# Editing a nanobody against a Paraburkholderia N-acetyltransferase domain

The starting design was a 124-residue nanobody, modelled against an N-acetyltransferase domain-containing protein from Paraburkholderia. Nothing was measured in the laboratory: the structures were predicted, and each outcome was judged by a computed score.

Target sequence: MPIRKAVAADLTGIQNLLLANGLPAQDVSGALIEGFLVAEDARGTIVGSGGLEQLGSSVLLRSLAVTPELRGTGIARELVAQLECHARSLGRQEIWLLTATAERFFERVGYERVSRDEAPREVRLCRQFAALCPATAACMRKRLPPNPLPDADGRLESS

Starting nanobody: EVQLVESGGGLVQPGGSLRLSCAASGRTSSPSVMGWYRQAPGKGRELVAGISTGDGFTGYADSVKGRFTISRDNAKNTLYLQMNSLRPEDTAVYYCAFKRYESYIALGPGDEYWGQGTLVTVSS

In silico complex, binder last:
Amino acid sequence: MPIRKAVAADLTGIQNLLLANGLPAQDVSGALIEGFLVAEDARGTIVGSGGLEQLGSSVLLRSLAVTPELRGTGIARELVAQLECHARSLGRQEIWLLTATAERFFERVGYERVSRDEAPREVRLCRQFAALCPATAACMRKRLPPNPLPDADGRLESS
Amino acid sequence: EVQLVESGGGLVQPGGSLRLSCAASGRTSSPSVMGWYRQAPGKGRELVAGISTGDGFTGYADSVKGRFTISRDNAKNTLYLQMNSLRPEDTAVYYCAFKRYESYIALGPGDEYWGQGTLVTVSS
């Protein structure tokens, strides 16, 4: 499945994917989807989405959904990997998320469950943490490796 | 346990209207989204219309936008789909579903309940 950046025309398709998966879509706006990626099938139908919401020096991974018929095919893992790559390119040091059903999935890709009280203030005050998600959803975090610095003699690190 | 029962399907001529109802009975956790789905012969099940229970946000498949309206009656625990200007392409079994996820991430099964379906046939 090709994964690409969301564009403004994708808004309705993203909202419908979220509704079809039983996820809230009420706060997904044209501005918010600027941080989204979408997965498309061969017919151009959006079959997966996920996004980053910028919150100070941290980011919130949110609105991650894959159509049920295509779950377990690696789409979600690829979406998360590309979102993490994007967060690193922006200099972000950690990604936060709330999940009720995917804790084991995120553990396998390096996220850890933490107390909500450990989240930075900007994360704790966002709509998902403060109001939209129930207290029973797991709070998870992944610390991203920092971008490599040039070594002392200016050479790039080995590939 | 929740039971969902659809009604209002039938045979209708092109250009006609039908109103589908989905009555929920039994104990339920509050759904996050209630929706209508359809499955035409030889095709997969697709979302027709959905309504968020939080703020009433509605979404429609492009093929039905402007012709179909989803609504709910909270007092009767009933979901409706008003279908106007019906076309032969709308022929399908229509299902209602109540779905709940407790976060913005849907990668595993959530709580969902489905009706048995009601047939809508649009034909001359």

Residues are numbered sequentially along each chain, without an antibody numbering scheme. The binder's CDR3 loop made most of the contacts. Its Tyr104 and Ala106 paired backbone to backbone with target Ser63 and Leu64, while its Ile105 and Leu107 rested on a largely hydrophobic surface that included target Leu64, Phe105 and Phe106. CDR1, CDR2 and several framework residues met the target between Gln15 and Gln26, a helix and the loop following it.

## Tyr104Lys

The first trial, Tyr104Lys in CDR3, was predicted to impair binding, so the starting design was retained. Tyrosine had touched target Pro24, Arg62, Gln128 and Leu132 and hydrogen-bonded to Asp27. Lysine preserved the backbone pairing and formed a salt bridge with target Asp27, but placed a positive charge beside Arg62. That repulsion may have outweighed the new attraction.

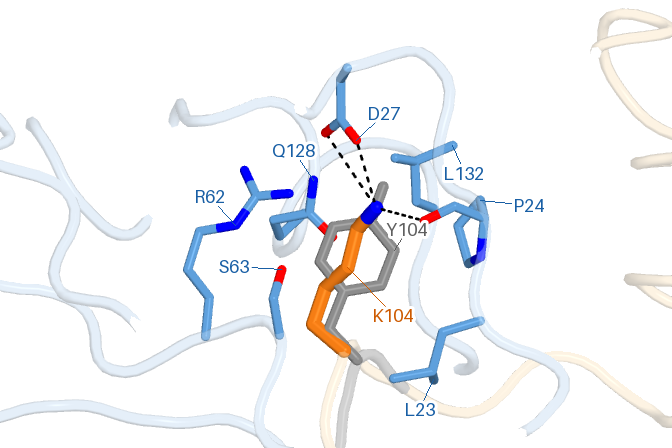
Tyr104Lys near target Asp27 and Arg62, with the old side chain in gray, the new one in orange and target residues in blue. Here and below, any dashes link polar atoms that lie close in one sampled model; some don't hold up in repeat predictions, and the text doesn't count them.

## Ile105Trp

Ile105Trp, at the next CDR3 position, was far inferior to the starting design by the score. Isoleucine had nestled among target Leu61, Leu64, Leu97, Thr99 and Phe106. The variant could not be placed reliably, so its contacts are unknown, but the indole ring was plausibly too large for this pocket.

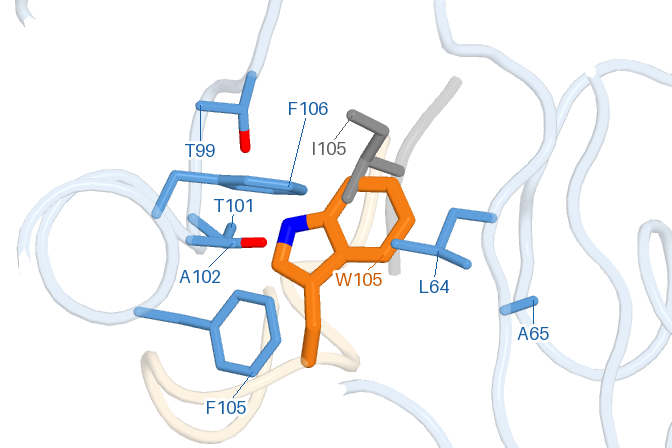
Ile105Trp laid onto the earlier design's pose, among target Leu64, Thr99, Phe105 and Phe106.

## Tyr104Arg

Tyr104Arg was computed to be unfavorable relative to the starting design. Like lysine, arginine kept the backbone pairing and formed a salt bridge with target Asp27 while lying close to Arg62. The shared result suggested that a positive charge suits this position poorly, despite the acidic partner available.

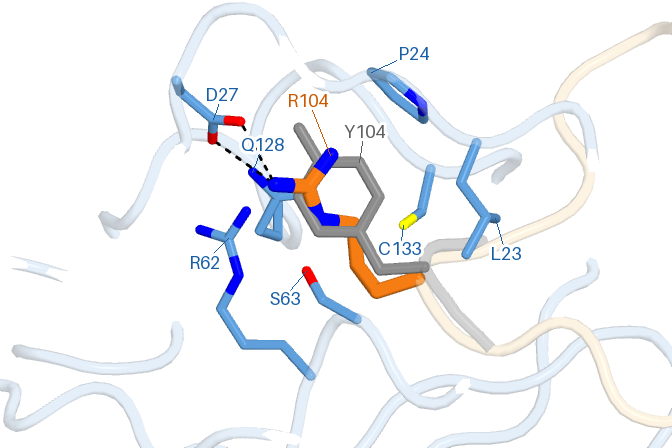
Tyr104Arg beside target Pro24, Asp27, Arg62 and Gln128.

## Tyr104His

With Tyr104His the score was essentially unchanged, and the starting design stayed in place. Histidine still touched target Pro24, Arg62 and Gln128 and kept the backbone pairing, but gave up the Asp27 hydrogen bond and the Leu132 contact. Those two interactions therefore seemed dispensable. Histidine is also mostly uncharged at neutral pH, which may have spared it the penalty seen with lysine and arginine.

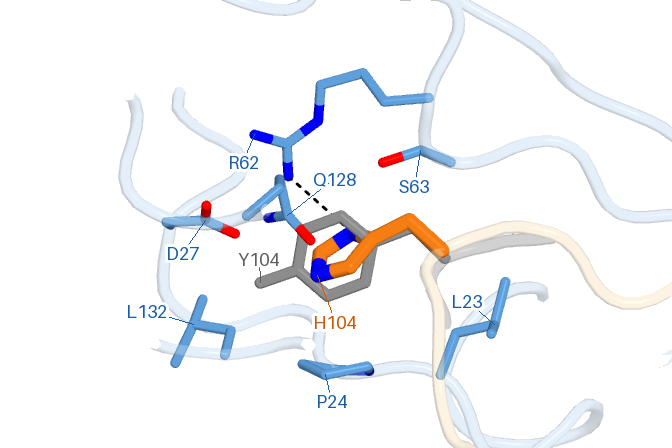
Tyr104His with target Pro24, Asp27, Arg62, Gln128 and Leu132.

## Gly108Phe

Gly108Phe in CDR3 was predicted to improve binding and became the best design so far. Glycine had offered only a backbone hydrogen bond to target Arg71. That bond was absent from this model, but the new ring lay against target Thr101, Ala102 and Phe105, and covering this surface probably supplied the gain. Binder Ala106 also acquired a backbone pairing with target Val66, while binder Leu107 lost touch with target Ala102.

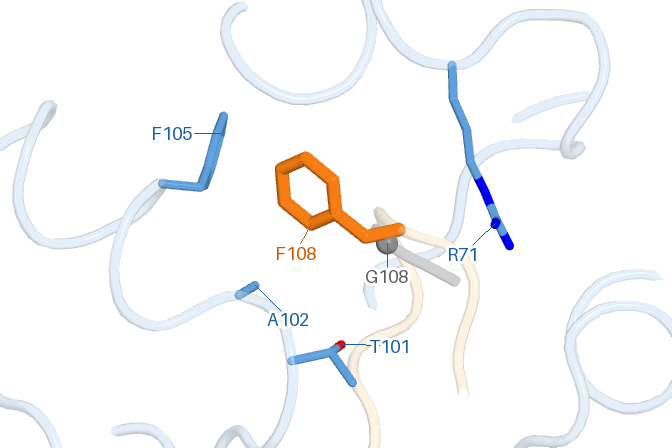
Gly108Phe with target Arg71, Thr101, Ala102 and Phe105.

## Leu107Ile

Added to the Phe108 design, the neighboring edit Leu107Ile was superior by the score and was carried forward. Isoleucine kept leucine's contacts with target Leu64, Ala76 and Phe105 and recovered Ala102. The two side chains are the same size, so branching closer to the backbone may simply have fitted better. Elsewhere, binder Val33 reached target Leu23, and binder Tyr104 lost its hydrogen bond to target Asp27.

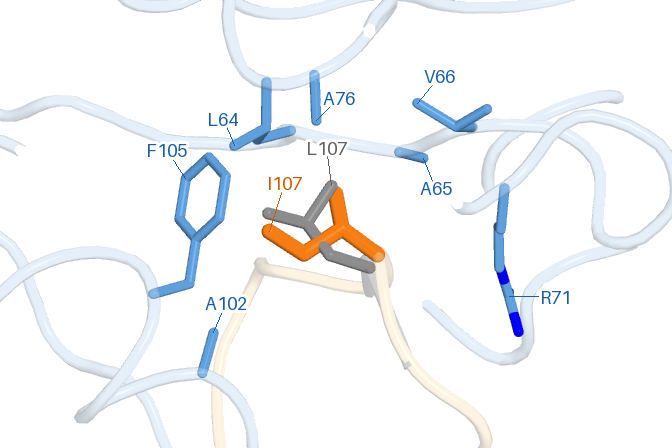
Leu107Ile among target Leu64, Ala76, Ala102 and Phe105.

## Phe57Ile

In CDR2, Phe57Ile was computed to be strongly unfavorable against the best design so far, Leu107Ile/Gly108Phe. The phenyl ring had spanned target Gln15 and Leu19 in the helix and Ala25 and Gln26 in the loop. Isoleucine reached only the loop pair, suggesting that hydrophobicity was insufficient without the breadth to cover both elements.

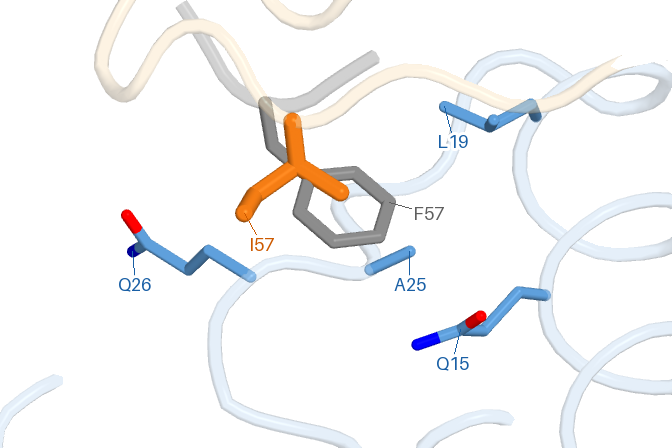
Phe57Ile facing target Gln15, Leu19, Ala25 and Gln26.

## Ala106Pro

A severe impairment of binding was predicted for Ala106Pro in CDR3. Alanine had touched target Asn21 and Leu23 while its backbone paired with Leu64 and Val66. No dependable arrangement of the complex emerged for the variant. Proline lacks an amide hydrogen and constrains the chain, so it probably disrupted that pairing.

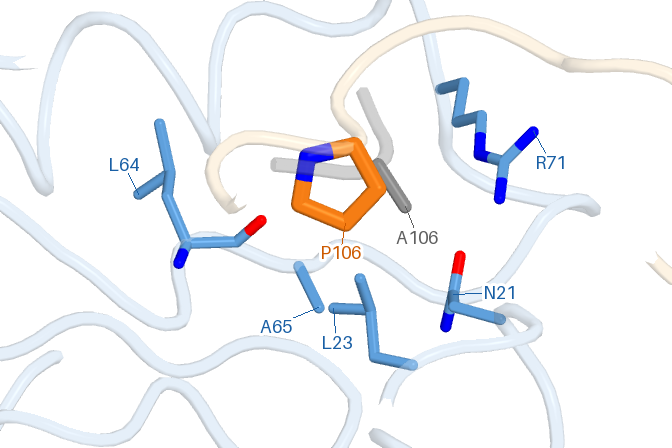
Ala106Pro near target Asn21, Leu23, Leu64 and Ala65.

## Phe57Gln

Phe57Gln was much inferior by the score to the best design so far. Its placement on the target was too uncertain to assign contacts. A flexible, polar amide would be a poor substitute for a ring lying across target Leu19 and Ala25, and with the isoleucine result this pointed to a need for a broad nonpolar face.

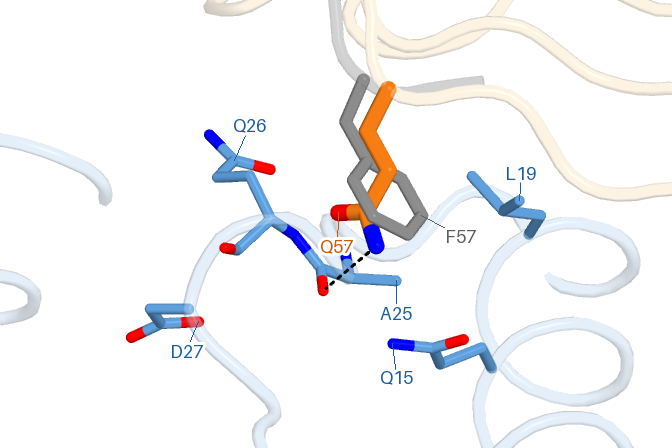
Phe57Gln near target Gln15, Leu19, Ala25 and Gln26.

## Ile107Pro

The computed effect of Ile107Pro was highly unfavorable. Proline still touched target Leu64 and Ala102 but no longer reached Ala76 or Phe105. Next door, binder Ala106 lost its contact with target Asn21 and its backbone pairing with Val66. The compact ring appeared both to underfill the site and to distort the adjacent backbone.

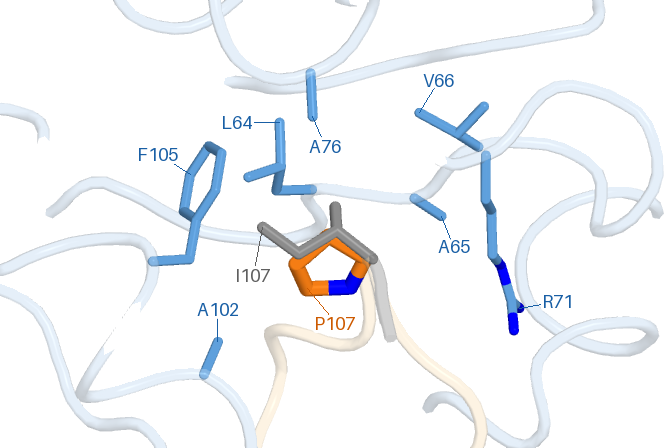
Ile107Pro with target Leu64, Val66, Ala76, Ala102 and Phe105.

## Phe108Asp

Phe108Asp was predicted to impair binding greatly. In the best design so far, Phe108 made a backbone hydrogen bond to target Arg71 as well as covering Thr101, Ala102 and Phe105. Aspartate retained only that bond and formed no salt bridge with the arginine. The value of this position thus seemed to lie in nonpolar packing, which a short, charged side chain could not provide.

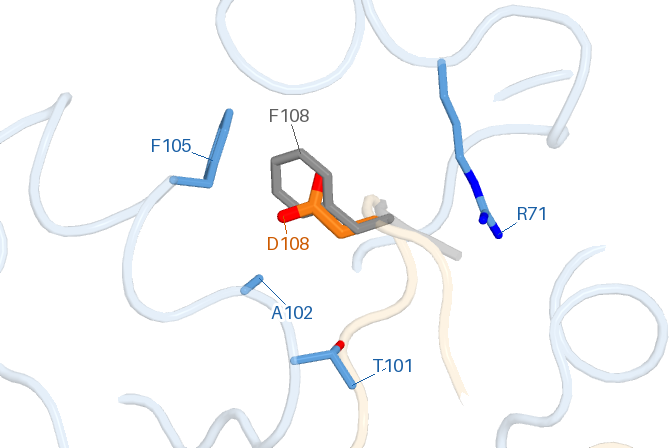
Phe108Asp beside target Arg71, Thr101, Ala102 and Phe105.

## Val33Ala

The CDR1 edit Val33Ala proved markedly inferior by the score. Valine had touched target Leu19, Gly22 and Leu23, whereas alanine met only Gly22. Removing two methyl groups probably left a gap against the leucines. Binder Tyr101 also shifted, exchanging target Pro24 for Asn21.

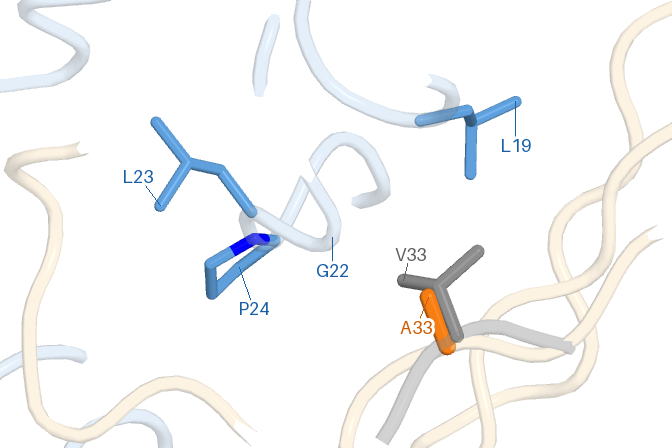
Val33Ala opposite target Leu19, Gly22 and Leu23.

## Tyr104Thr

Tyr104Thr was computed to be favorable, making Tyr104Thr/Leu107Ile/Gly108Phe the best design so far. Of tyrosine's packing partners on the target (Pro24, Arg62, Gln128, Leu132 and Cys133), threonine kept only Arg62. It preserved the backbone pairing, however, and added a hydrogen bond to the backbone of target Ser63.

Meanwhile, binder Tyr101 gained contacts with target Leu23 and Leu132 and a hydrogen bond to Gln128. The small, neutral side chain may have helped both by securing the strand and by making room for this other tyrosine.

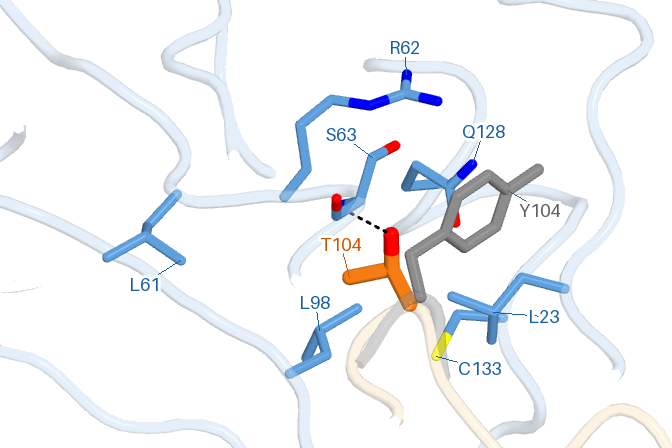
Tyr104Thr with target Leu23, Arg62, Ser63, Gln128 and Cys133.

## Arg100Met

Against this triple variant, Arg100Met in CDR3 was predicted to impair binding. Both side chains merely grazed target Gly22, so direct contacts did not explain the result. The adjacent binder Tyr101 lost its interactions with target Gln128, Leu132 and Cys133, hinting that the arginine helped position the loop.

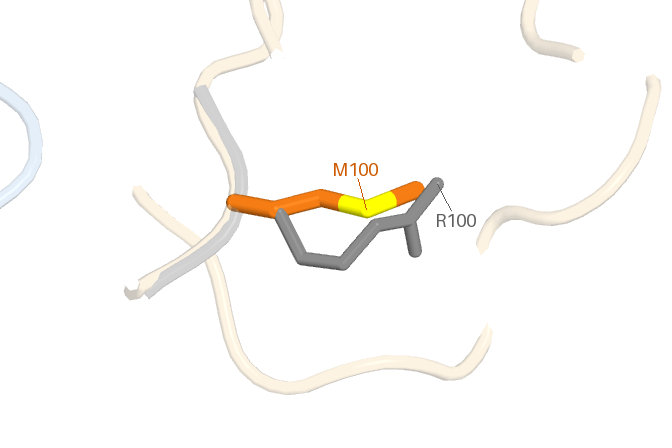
Arg100Met, with no target residue close enough to be drawn.

## Thr104Trp

By the score, Thr104Trp was far inferior to the best design so far. Tryptophan kept the backbone pairing and touched target Leu60, Arg62, Gln128 and Cys133, but lacked threonine's extra bond to Ser63. Binder Ile105 lost target Leu97, and binder Phe108 lost target Thr101. Although smaller rings had been tolerated here, the indole seemed to gain its contacts by unseating the rest of the loop.

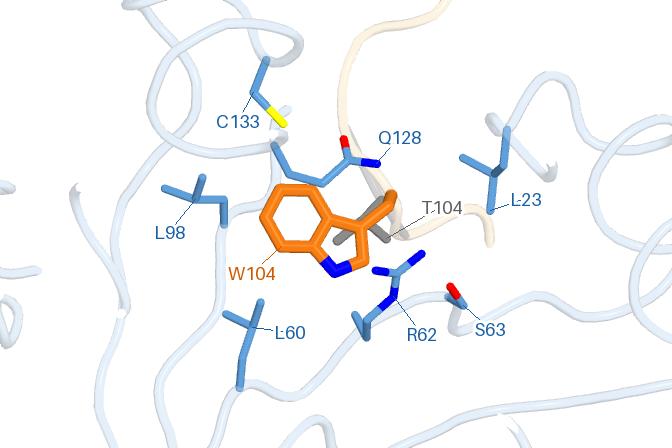
Thr104Trp among target Leu60, Arg62, Ser63, Gln128 and Cys133.

## Lys99Thr

Lys99Thr, near the base of CDR3, was computed to be very unfavorable. Lysine had hydrogen-bonded to the backbone of target Ala20 and rested on Gly22. Threonine, apparently too short, lost the bond and only brushed Gly22. Binder Tyr101 also came away from target Gln128, Cys133 and Pro134, so the lysine may have anchored the loop as well.

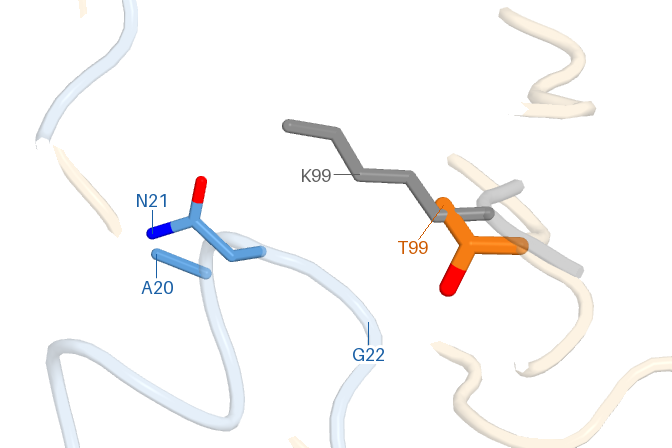
Lys99Thr near target Ala20, Asn21 and Gly22.

## Ile107Thr

Ile107Thr was predicted to impair binding substantially. Threonine shares isoleucine's branching but is smaller and polar, and it kept target Leu64 and Ala76 while losing Ala102 and Phe105. Binder Ser103 and Thr104 formed new hydrogen bonds with the target, but these evidently did not compensate. As with proline, incomplete filling of a hydrophobic site was a likely cause.

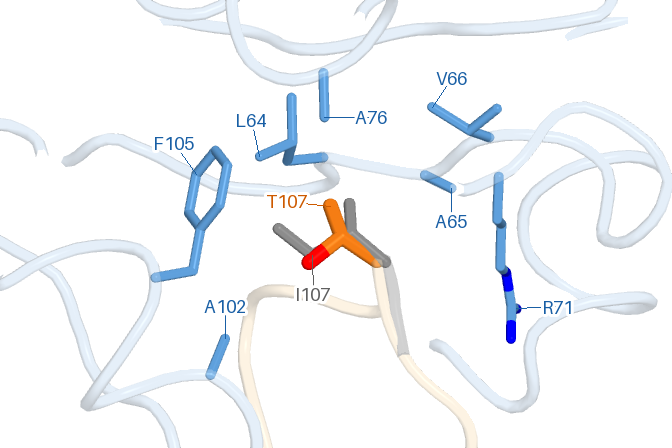
Ile107Thr among target Leu64, Ala76, Ala102 and Phe105.

## The Tyr104Thr/Leu107Ile/Gly108Phe design

The best design overall carried Tyr104Thr/Leu107Ile/Gly108Phe, all in CDR3. It was far superior to the start by the score, and its interface was predicted with confidence.

Final nanobody: EVQLVESGGGLVQPGGSLRLSCAASGRTSSPSVMGWYRQAPGKGRELVAGISTGDGFTGYADSVKGRFTISRDNAKNTLYLQMNSLRPEDTAVYYCAFKRYESTIAIFPGDEYWGQGTLVTVSS

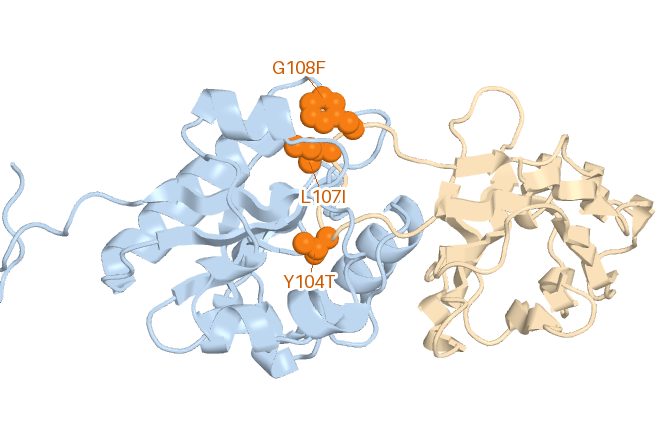
The whole final complex, with the target in pale blue, the binder in pale orange and the side chains that differ from the start as orange spheres.

The predictions favored a CDR3 whose backbone pairs with target Ser63, Leu64 and Val66 and whose nonpolar side chains fit the surface alongside. That meant isoleucine at binder positions 105 and 107, alanine at 106, and phenylalanine at 108 to cover target Thr101, Ala102 and Phe105. At binder position 104, small, neutral threonine did best, with binder Tyr101 reaching toward target Gln128 and Leu132. Around target Leu19 and its adjoining loop, the models preferred to keep the binder's Val33, the broad ring of Phe57 and the long reach of Lys99. Binder Arg100 was also worth retaining despite its minimal contact.

On the binder, the predictions argued against positive charge at 104, tryptophan at 104 or 105, proline at 106 or 107, and smaller or polar replacements at 33, 57, 107 and 108. Additional contacts or a new salt bridge were not enough in themselves: the favored side chains matched the size and polarity of their sites while leaving the backbone pairing intact.